Side-chain replacements in a minibinder against holo-[acyl-carrier-protein] synthase

The binder covers a mostly helical patch of bacterial holo-[acyl-carrier-protein] synthase, where arginines surround a cluster of aromatic side chains and a strand runs along one edge. The structures are computed rather than measured, and so is every verdict on whether a change helps, hurts or preserves binding.

Target sequence: MIVGLGIDVARVDRIEDYLNRFGDRFIARVCTESEQREAARYSHTKSKANHLAGRIAAKEAASKALGTGFSGGVSWKDFEIVRQAGGCPLLRATGVAAQKMSQRGVSNVVLSISHDGGIAAAVVVFEGE

Starting binder, 63 residues: MEDEAIDKLIDMFLDKDKGDELERVAKKKGLSDEEMVSYIYRAMRLVGPEEIFDYLIKLLEKL

A model of the two together, with the target as the first chain:
């Protein structure tokens, strides 16, 4: 049964602007340490911005699926996007986000990310019994 | 500094509605990111976390 659904879009050029203005501090604000290491593998600001736009869209979509946004103790770092073998992204949750997901009966999370035309789009579905 | 104030500025930009409003005011008043951080630092000493954005916009509009 679907118990939550969220969608978000992020402009790559907006993320690139924030990278140029705030550098690693921007990345550290939205990304876990593991995600920061992954982002550091991108040598060009545009490719890094494209990658991060997908992660940001995914976390925004997750916060919408939860119904909280980034409020009530739910933070950007409560969500982590992990790349599985074969390239499929997986969403993990910790902290307050994980607690709220458990309270809603979430047993599975489905994530899809797509890029086109300078936009990253993400959809998150929470499934439960 | 202002490490906390920089984080607040970033958080405001990450919120699309607040970010758009803040960019508009900063451009109109010719404000740098560094100047906005300074005003945020001041605001953090005067109001609670939930009021910082509204206080900041009101302050900047008067410049």
């Amino acid at each position: 049964m679907i118990v939550g659904l969220g969608i978000d879009v992020a402009r790559v050029d907006r993320i690139e602007d924030y990278l140029n203005r705030f550098g690693d501090r921007f990345i550290a604000r939205v990304c876990t340490e593991s995600e920061q290491r992954e982002a550091a593998r991108y040598s060009h600001t545009k490719s890094k911005a494209n990658h991060l736009a997908g992660r940001i869209a995914a976390k925004e979509a997750a916060s919408k699926a939860l119904g909280t946004g980034f409020s009530g103790g739910v933070s950007w770092k409560d969500f982590e996007i992990v790349r599985q073998a074969g390239g499929c992204p997986l969403l993990r949750a910790t902290g307050v986000a994980a607690q709220k997901m458990s309270q809603r009966g979430v047993s599975n999370v489905v994530l899809s990310i797509s890029h086109d035309g300078g936009i990253a789009a993400a959809v998150v579905v929470f499934e439960g019994e | 500094m202002e490490d906390e104030a920089i984080d607040k500025l970033i958080d405001m930009f990450l919120d699309k509605d607040k970010g758009d409003e803040l960019e508009r005011v900063a451009k109109k008043k010719g404000l740098s990111d560094e100047e906005m951080v300074s005003y945020i630092y001041r605001a953090m000493r005067l109001v609670g976390p939930e009021e910082i954005f509204d206080y900041l916009i009101k302050l900047l509009e008067k410049l």

The binder's first helix lies across the target's Y18, F22, F26 and W76 and its R25 and R29, while the second and third helices reach toward the target's D8 and R21. Each round makes replacements in the template, meaning the best design so far, and is judged against it.

Round 1 is D7W/L9Q/I10F, and its predicted affinity class is severely compromised. In the template, the binder's D7 forms salt bridges with the target's R25 and R29, L9 rests against target F22, and I10 nestles among target F22, R25, F26 and R29. The variant has no reliable modelled placement. Lost charge pairing, lost hydrophobic contact and crowding are all plausible causes.

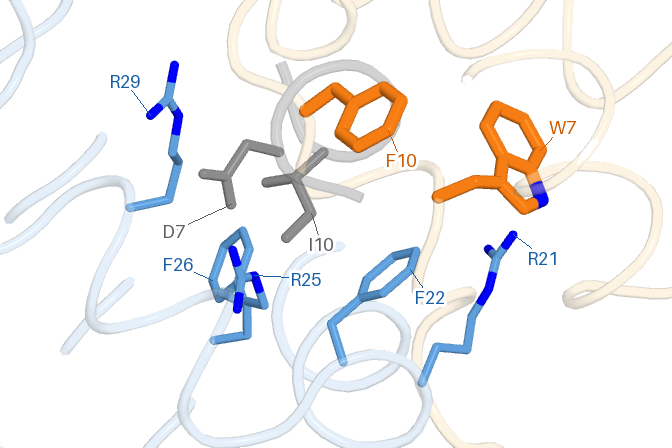
I10F and D7W overlaid on the template's pose near target F22, R25, F26 and R29, with old side chains gray, new ones orange and target residues blue. Each close-up shows one of several predicted models, with close polar atoms joined by dashes; the description keeps to bonds found in a majority of the models.

Round 2 tries F13L, for which we'd expect stronger binding than the template's. The leucine keeps the backbone hydrogen bonds to the target's R14 and Y18 and still lies against its Y18 and F22, giving up only the contact with target R21. A smaller, nonaromatic side chain may simply fit better between those rings. F13L enters the template.

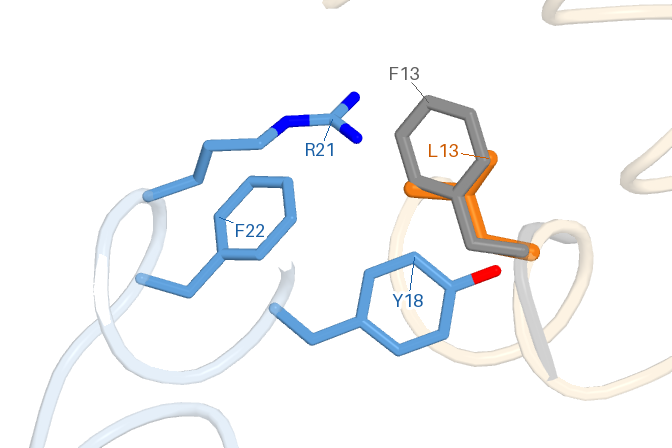
F13L beside target Y18, R21 and F22.

With E4D/L9M/L14Y in round 3, the target is predicted to find the binder a much looser partner. The binder's E4 only grazes target R25 and L9 touches target F22, whereas L14 sits against the target's F26, V30 and W76. A bulky, hydroxyl-bearing tyrosine could suit that hydrophobic spot poorly, but the variant yields no dependable pose in which to check.

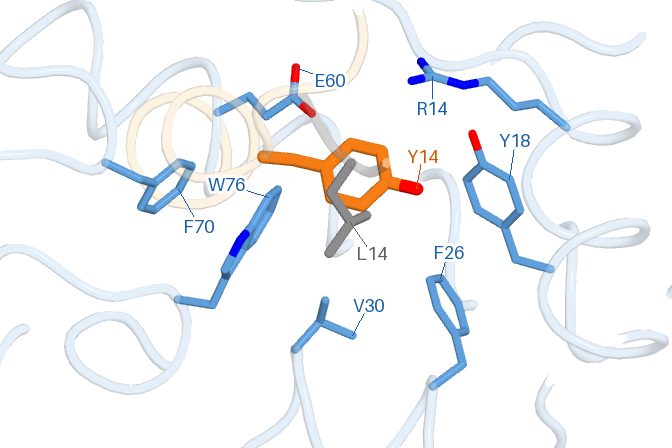
L14Y overlaid on the template's pose near target F26, V30, E60 and W76.

My read on the prediction for round 4, E4R/L9F/K16R, is probably no real difference in affinity. The binder's R4 stays peripheral and F9 keeps the contact with target F22. Like the lysine before it, R16 pairs with target D8 and hydrogen bonds to the backbone of target V9, although a salt bridge to target E60 goes, as does the contact of binder D33 with target F22. Either basic residue seems workable here. The template stays.

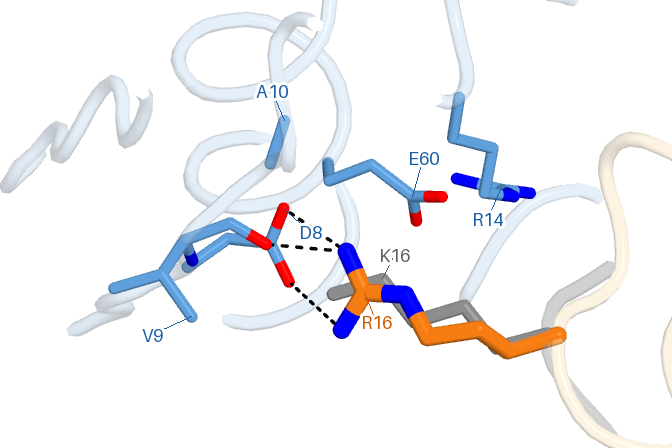
K16R among target D8, V9, R14 and E60.

For E23N/I40V/R42E in round 5, the computed binding call is improved. The binder's E23 pairs with target R21 but sits close to the like-charged target D17. Neutral N23 removes that presumed repulsion and hydrogen bonds to the target's Y18 and R21. Elsewhere, the binder's L14 gains a backbone hydrogen bond to target R14, and its D20 a salt bridge to target R11. Positions 40 and 42 make no lasting target contact, yet their share of the gain cannot be separated out. All three replacements are carried forward.

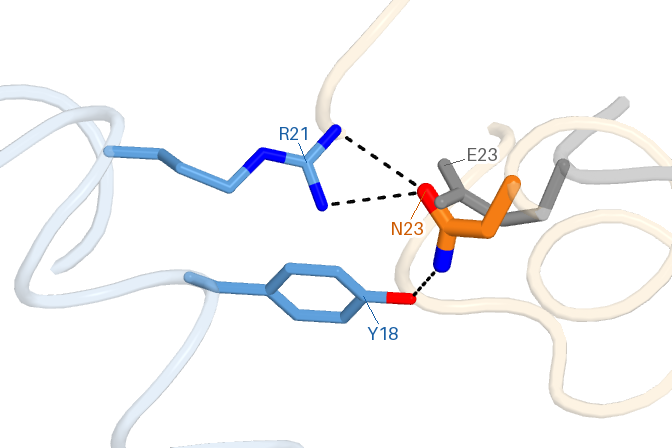
E23N beside target Y18 and R21.

Round 6 brings I6Y/A26Q/K28E, with a predicted affinity class of essentially unaltered. The binder's Y6 adds target F22 to its contact with R25, Q26 hydrogen bonds to target R21, and position 28 stays clear of the target. Against this, binder D3 loses its backbone hydrogen bond and packing with target R25, and D20 loses its salt bridge. Gains and losses may cancel, and nothing is kept.

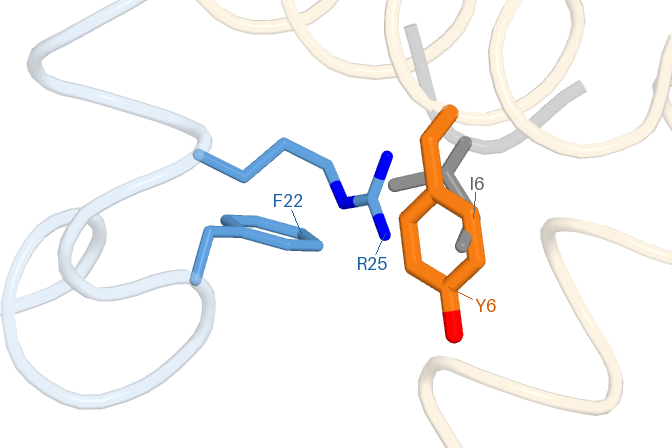
I6Y beside target F22 and R25.

For A26Q/V37A/L60I in round 7, we'd expect binding on par with the template's. The binder's Q26 again reaches target R21, and D33 also leans on that arginine, while L14 loses its backbone hydrogen bond to target R14. Binder positions 37 and 60 have no persistent target contact before or after. The template is unchanged.

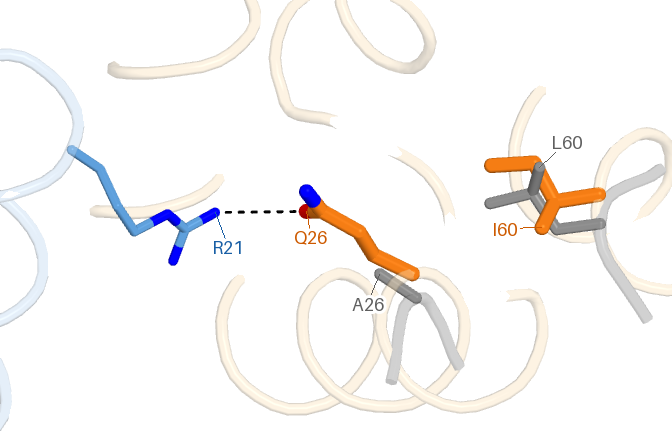
A26Q and L60I, with target R21.

With N23L in round 8, the target is expected to find a looser partner. Leucine cannot make the asparagine's hydrogen bonds to target Y18 and R21, and only skims these residues and target D17. The binder's D20 also loses target R11, and D33 trades packing against target F22 for R21. This lone replacement suggests that the spot rewards polar bonding over hydrophobic bulk, so N23 stays.

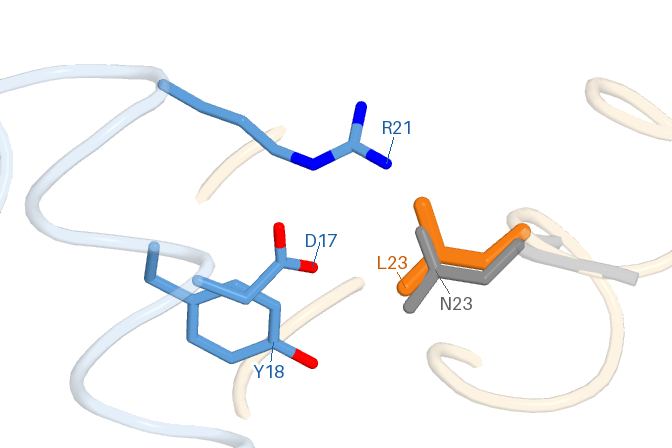
N23L near target D17, Y18 and R21.

My read on round 9, D7W/G19V/N23W, is probably a large loss in predicted affinity. It removes the binder's D7 carboxylate from target R25 and R29, removes the N23 amide from target Y18 and R21, and adds a branched side chain where G19 brushes target Y18. No trustworthy complex emerges, and any of these could be responsible.

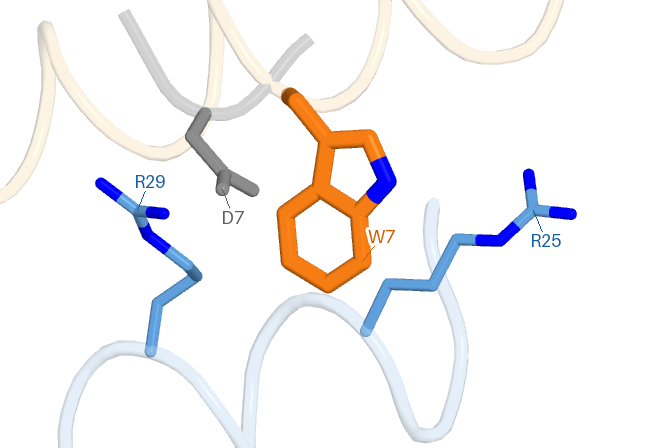
D7W near target R25 and R29.

For D3E/D11Q/G19V in round 10, the computed binding call is greatly weakened. In the template, the binder's D3 grips target R25 through both backbone and side chain, and D11 pairs with target R29. Glutamate keeps the first charge, but glutamine drops the second. Again the variant cannot be placed with confidence. G19V is common to this round and the previous one, though never tested alone.

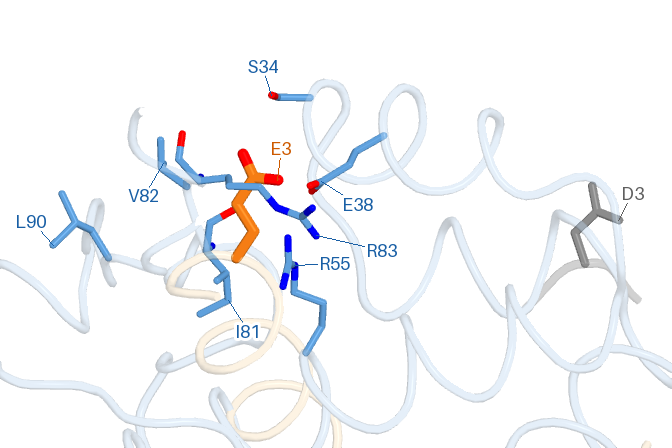
D3E overlaid on the template's pose, with target residues including E38, R55 and R83.

Round 11 combines I6Y/N23L/E61R, and its predicted affinity class is compromised. The binder's Y6 reaches target F22, once more with D3 losing its backbone bond and packing to target R25, and this time D7 loses its salt bridge to that arginine. L23 again forfeits the hydrogen bonds to target Y18 and R21, while position 61 stays off the interface. Given round 8, N23L could account for the decline.

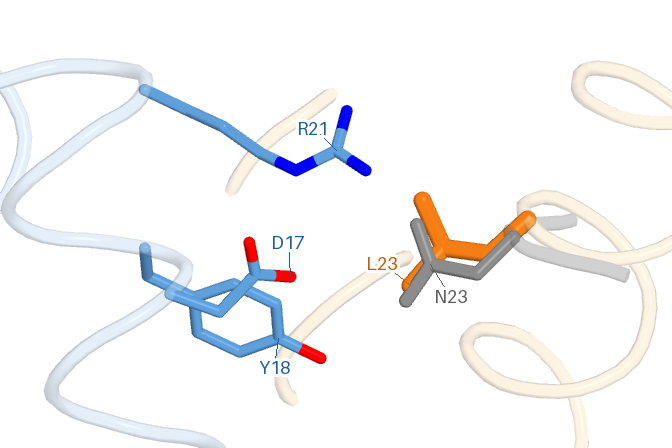
N23L with target D17, Y18 and R21.

For K27A in round 12, we'd expect binding to match the template's. Neither lysine nor alanine at this position in the binder's second helix holds a contact with the target, so its positive charge appears dispensable. The template keeps K27.

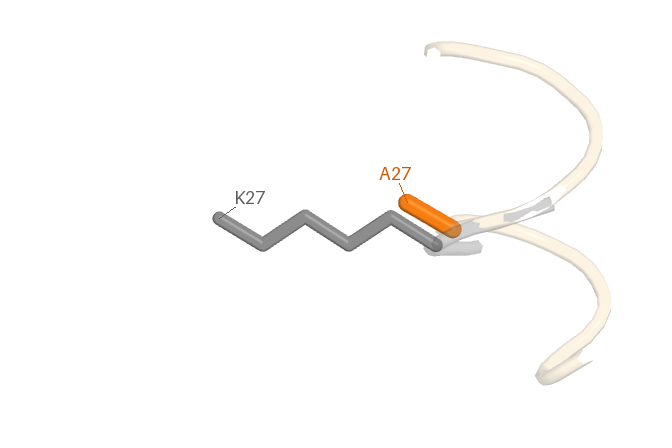
K27A, with no target residue near enough to draw.

With I6V/D11N/L13F in round 13, the target is predicted to find a far looser partner. The binder's V6 still touches target R25. N11 hydrogen bonds to target R29 and lies against it, but lacks the aspartate's charge pairing. F13 regains contact with target R21, and binder D20 loses target R11. Round 2 makes the phenylalanine a suspect, and the lost salt bridges may add to the cost.

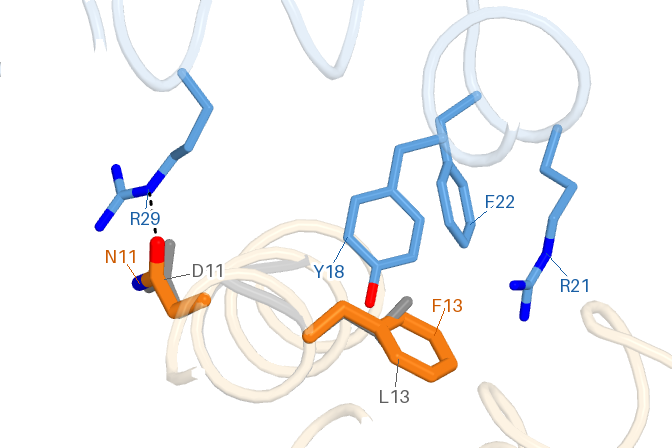
L13F and D11N with target Y18, R21, F22 and R29.

My read on D7N/I10V/L13A in round 14 is probably a steep drop in predicted affinity. The binder adopts a different pose. Its N7 leaves target R25 and R29 to hydrogen bond with W76, V10 moves to the target's F26, E60 and W76, and A13 leaves target Y18 and F22 for R11 and R14. Shrinking both hydrophobic side chains while neutralizing the aspartate may leave too little to hold the helix in its original place.

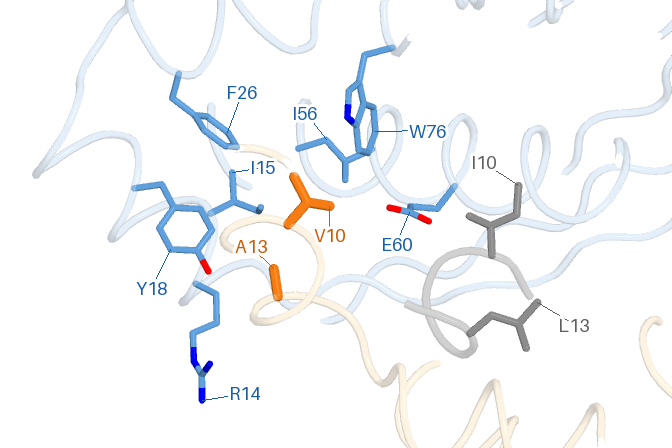
I10V and L13A, with the template overlaid on the variant's pose, near target R14, Y18, F26, E60 and W76.

For A26Q alone in round 15, the computed binding call is unchanged. The glutamine supplies the hydrogen bond to target R21 that alanine cannot, and binder D33 gains packing against the same residue. An exposed bond may gain little over bonding to water, which would fit rounds 6 and 7 too. A26 remains.

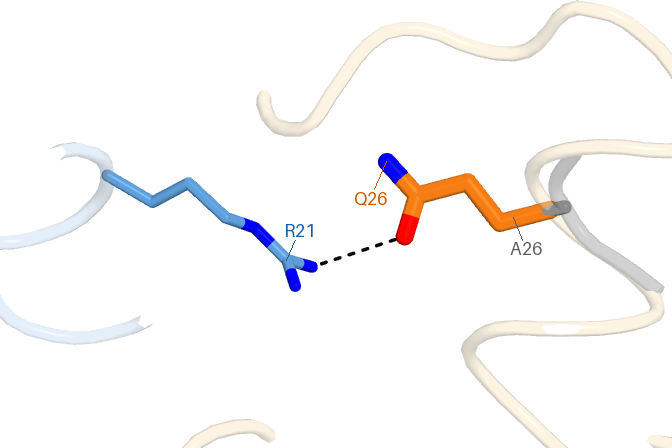
A26Q beside target R21.

Round 16 isolates L13F, whose predicted affinity class is compromised. The ring adds contact with target R21 to those with Y18 and F22, but the binder's L14 loses its backbone hydrogen bond to target R14, and D20 its salt bridge to target R11. The extra bulk may disturb how neighbouring residues sit. The result agrees with round 2, and leucine stays.

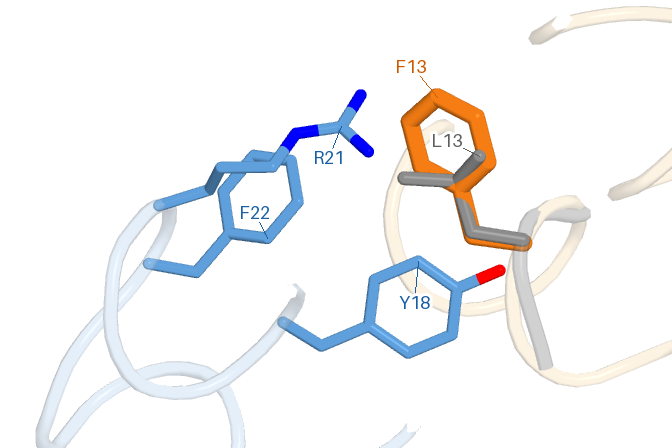
L13F beside target Y18, R21 and F22.

For I6L/I10M/L13H in round 17, we'd expect much weaker binding than the template's. The pose changes: the binder's L6 moves from target R25 to F22, F26 and R29, and M10 occupies the site on target F26, V30 and W76 where L14 sits in the template. H13 hydrogen bonds to target Y18 and E60 in place of leucine's hydrophobic packing. The helix appears to slip along the surface, and the new contacts do not seem to compensate.

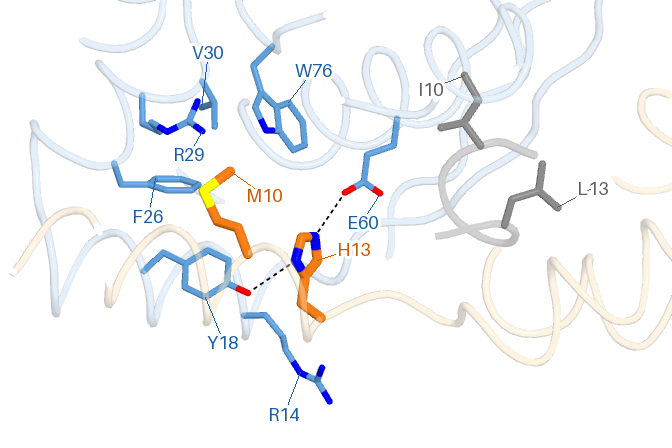
I10M and L13H, with the template overlaid on the variant's pose, near target Y18, F26, V30, E60 and W76.

With D7N/I10M/D33L in round 18, the target is expected to find a much looser partner. The binder's M10 keeps the isoleucine's neighbours, N7 still lies against target R29, and L33 against target F22. However, the salt bridges from position 7 to target R25 and R29 and from position 33 to target R21 vanish, and D3 loses part of its hold on target R25. Binder I6 gains contact with target F22. Lost charge pairing is a likely cause, though the methionine may contribute.

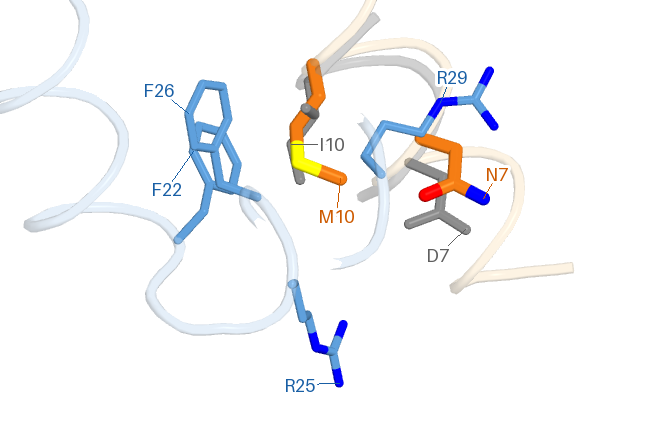
I10M and D7N among target F22, R25, F26 and R29.

My read on D3E/K16L/G19Y in round 19 is probably a loss in predicted affinity. The binder's E3 keeps its backbone bond to target R25 but not the salt bridge. L16 touches target R14 while giving up the lysine's bonds to target D8 and V9. Y19 lies against the target's R14, D17 and Y18 and hydrogen bonds to D17. Meanwhile binder L13 and L14 lose their backbone bonds to target R14, and L14 takes over from L13 against target Y18. The tyrosine's new contacts apparently fail to offset these losses.

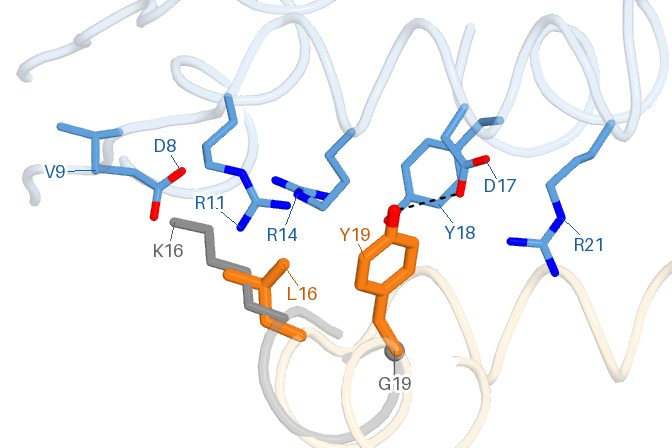
G19Y and K16L near target D8, V9, R14, D17 and Y18.

The best design overall is the template from round 5, carrying F13L/E23N/I40V/R42E. It is predicted to bind better than the starting binder, and its interface is modelled with confidence.

Final binder: MEDEAIDKLIDMLLDKDKGDELNRVAKKKGLSDEEMVSYVYEAMRLVGPEEIFDYLIKLLEKL

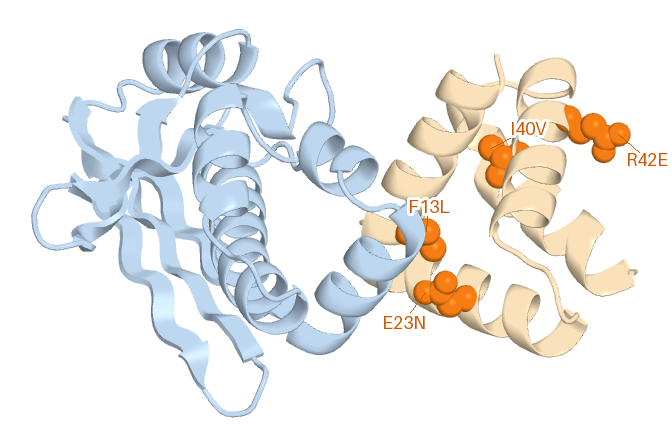
The whole final complex, with the target pale blue, the binder pale orange and side chains that differ from the start as orange spheres.

For this target, the predictions favor a central row of aliphatic side chains: binder I10 against target F22 and F26, L13 against target Y18 and F22, and L14 against target F26, V30 and W76. Leucine is preferred to phenylalanine at position 13 in direct comparisons. Around that row they favor acids facing the target's arginines, with binder D3, D7 and D11 at R25 and R29, D33 at R21, and D20 at R11. They also favor a basic residue at binder position 16 for target D8, and a neutral, hydrogen-bonding asparagine at 23 for target Y18 and R21. Binder positions 4, 26 and 27 look permissive, and 6 and 9 can accept an aromatic ring.

The predictions argue against phenylalanine at binder position 13 and leucine at 23. They also caution against removing the charge at 7 or 11, replacing I10 or L14, or adding a side chain at G19, although those replacements come only in combinations and their individual costs remain uncertain.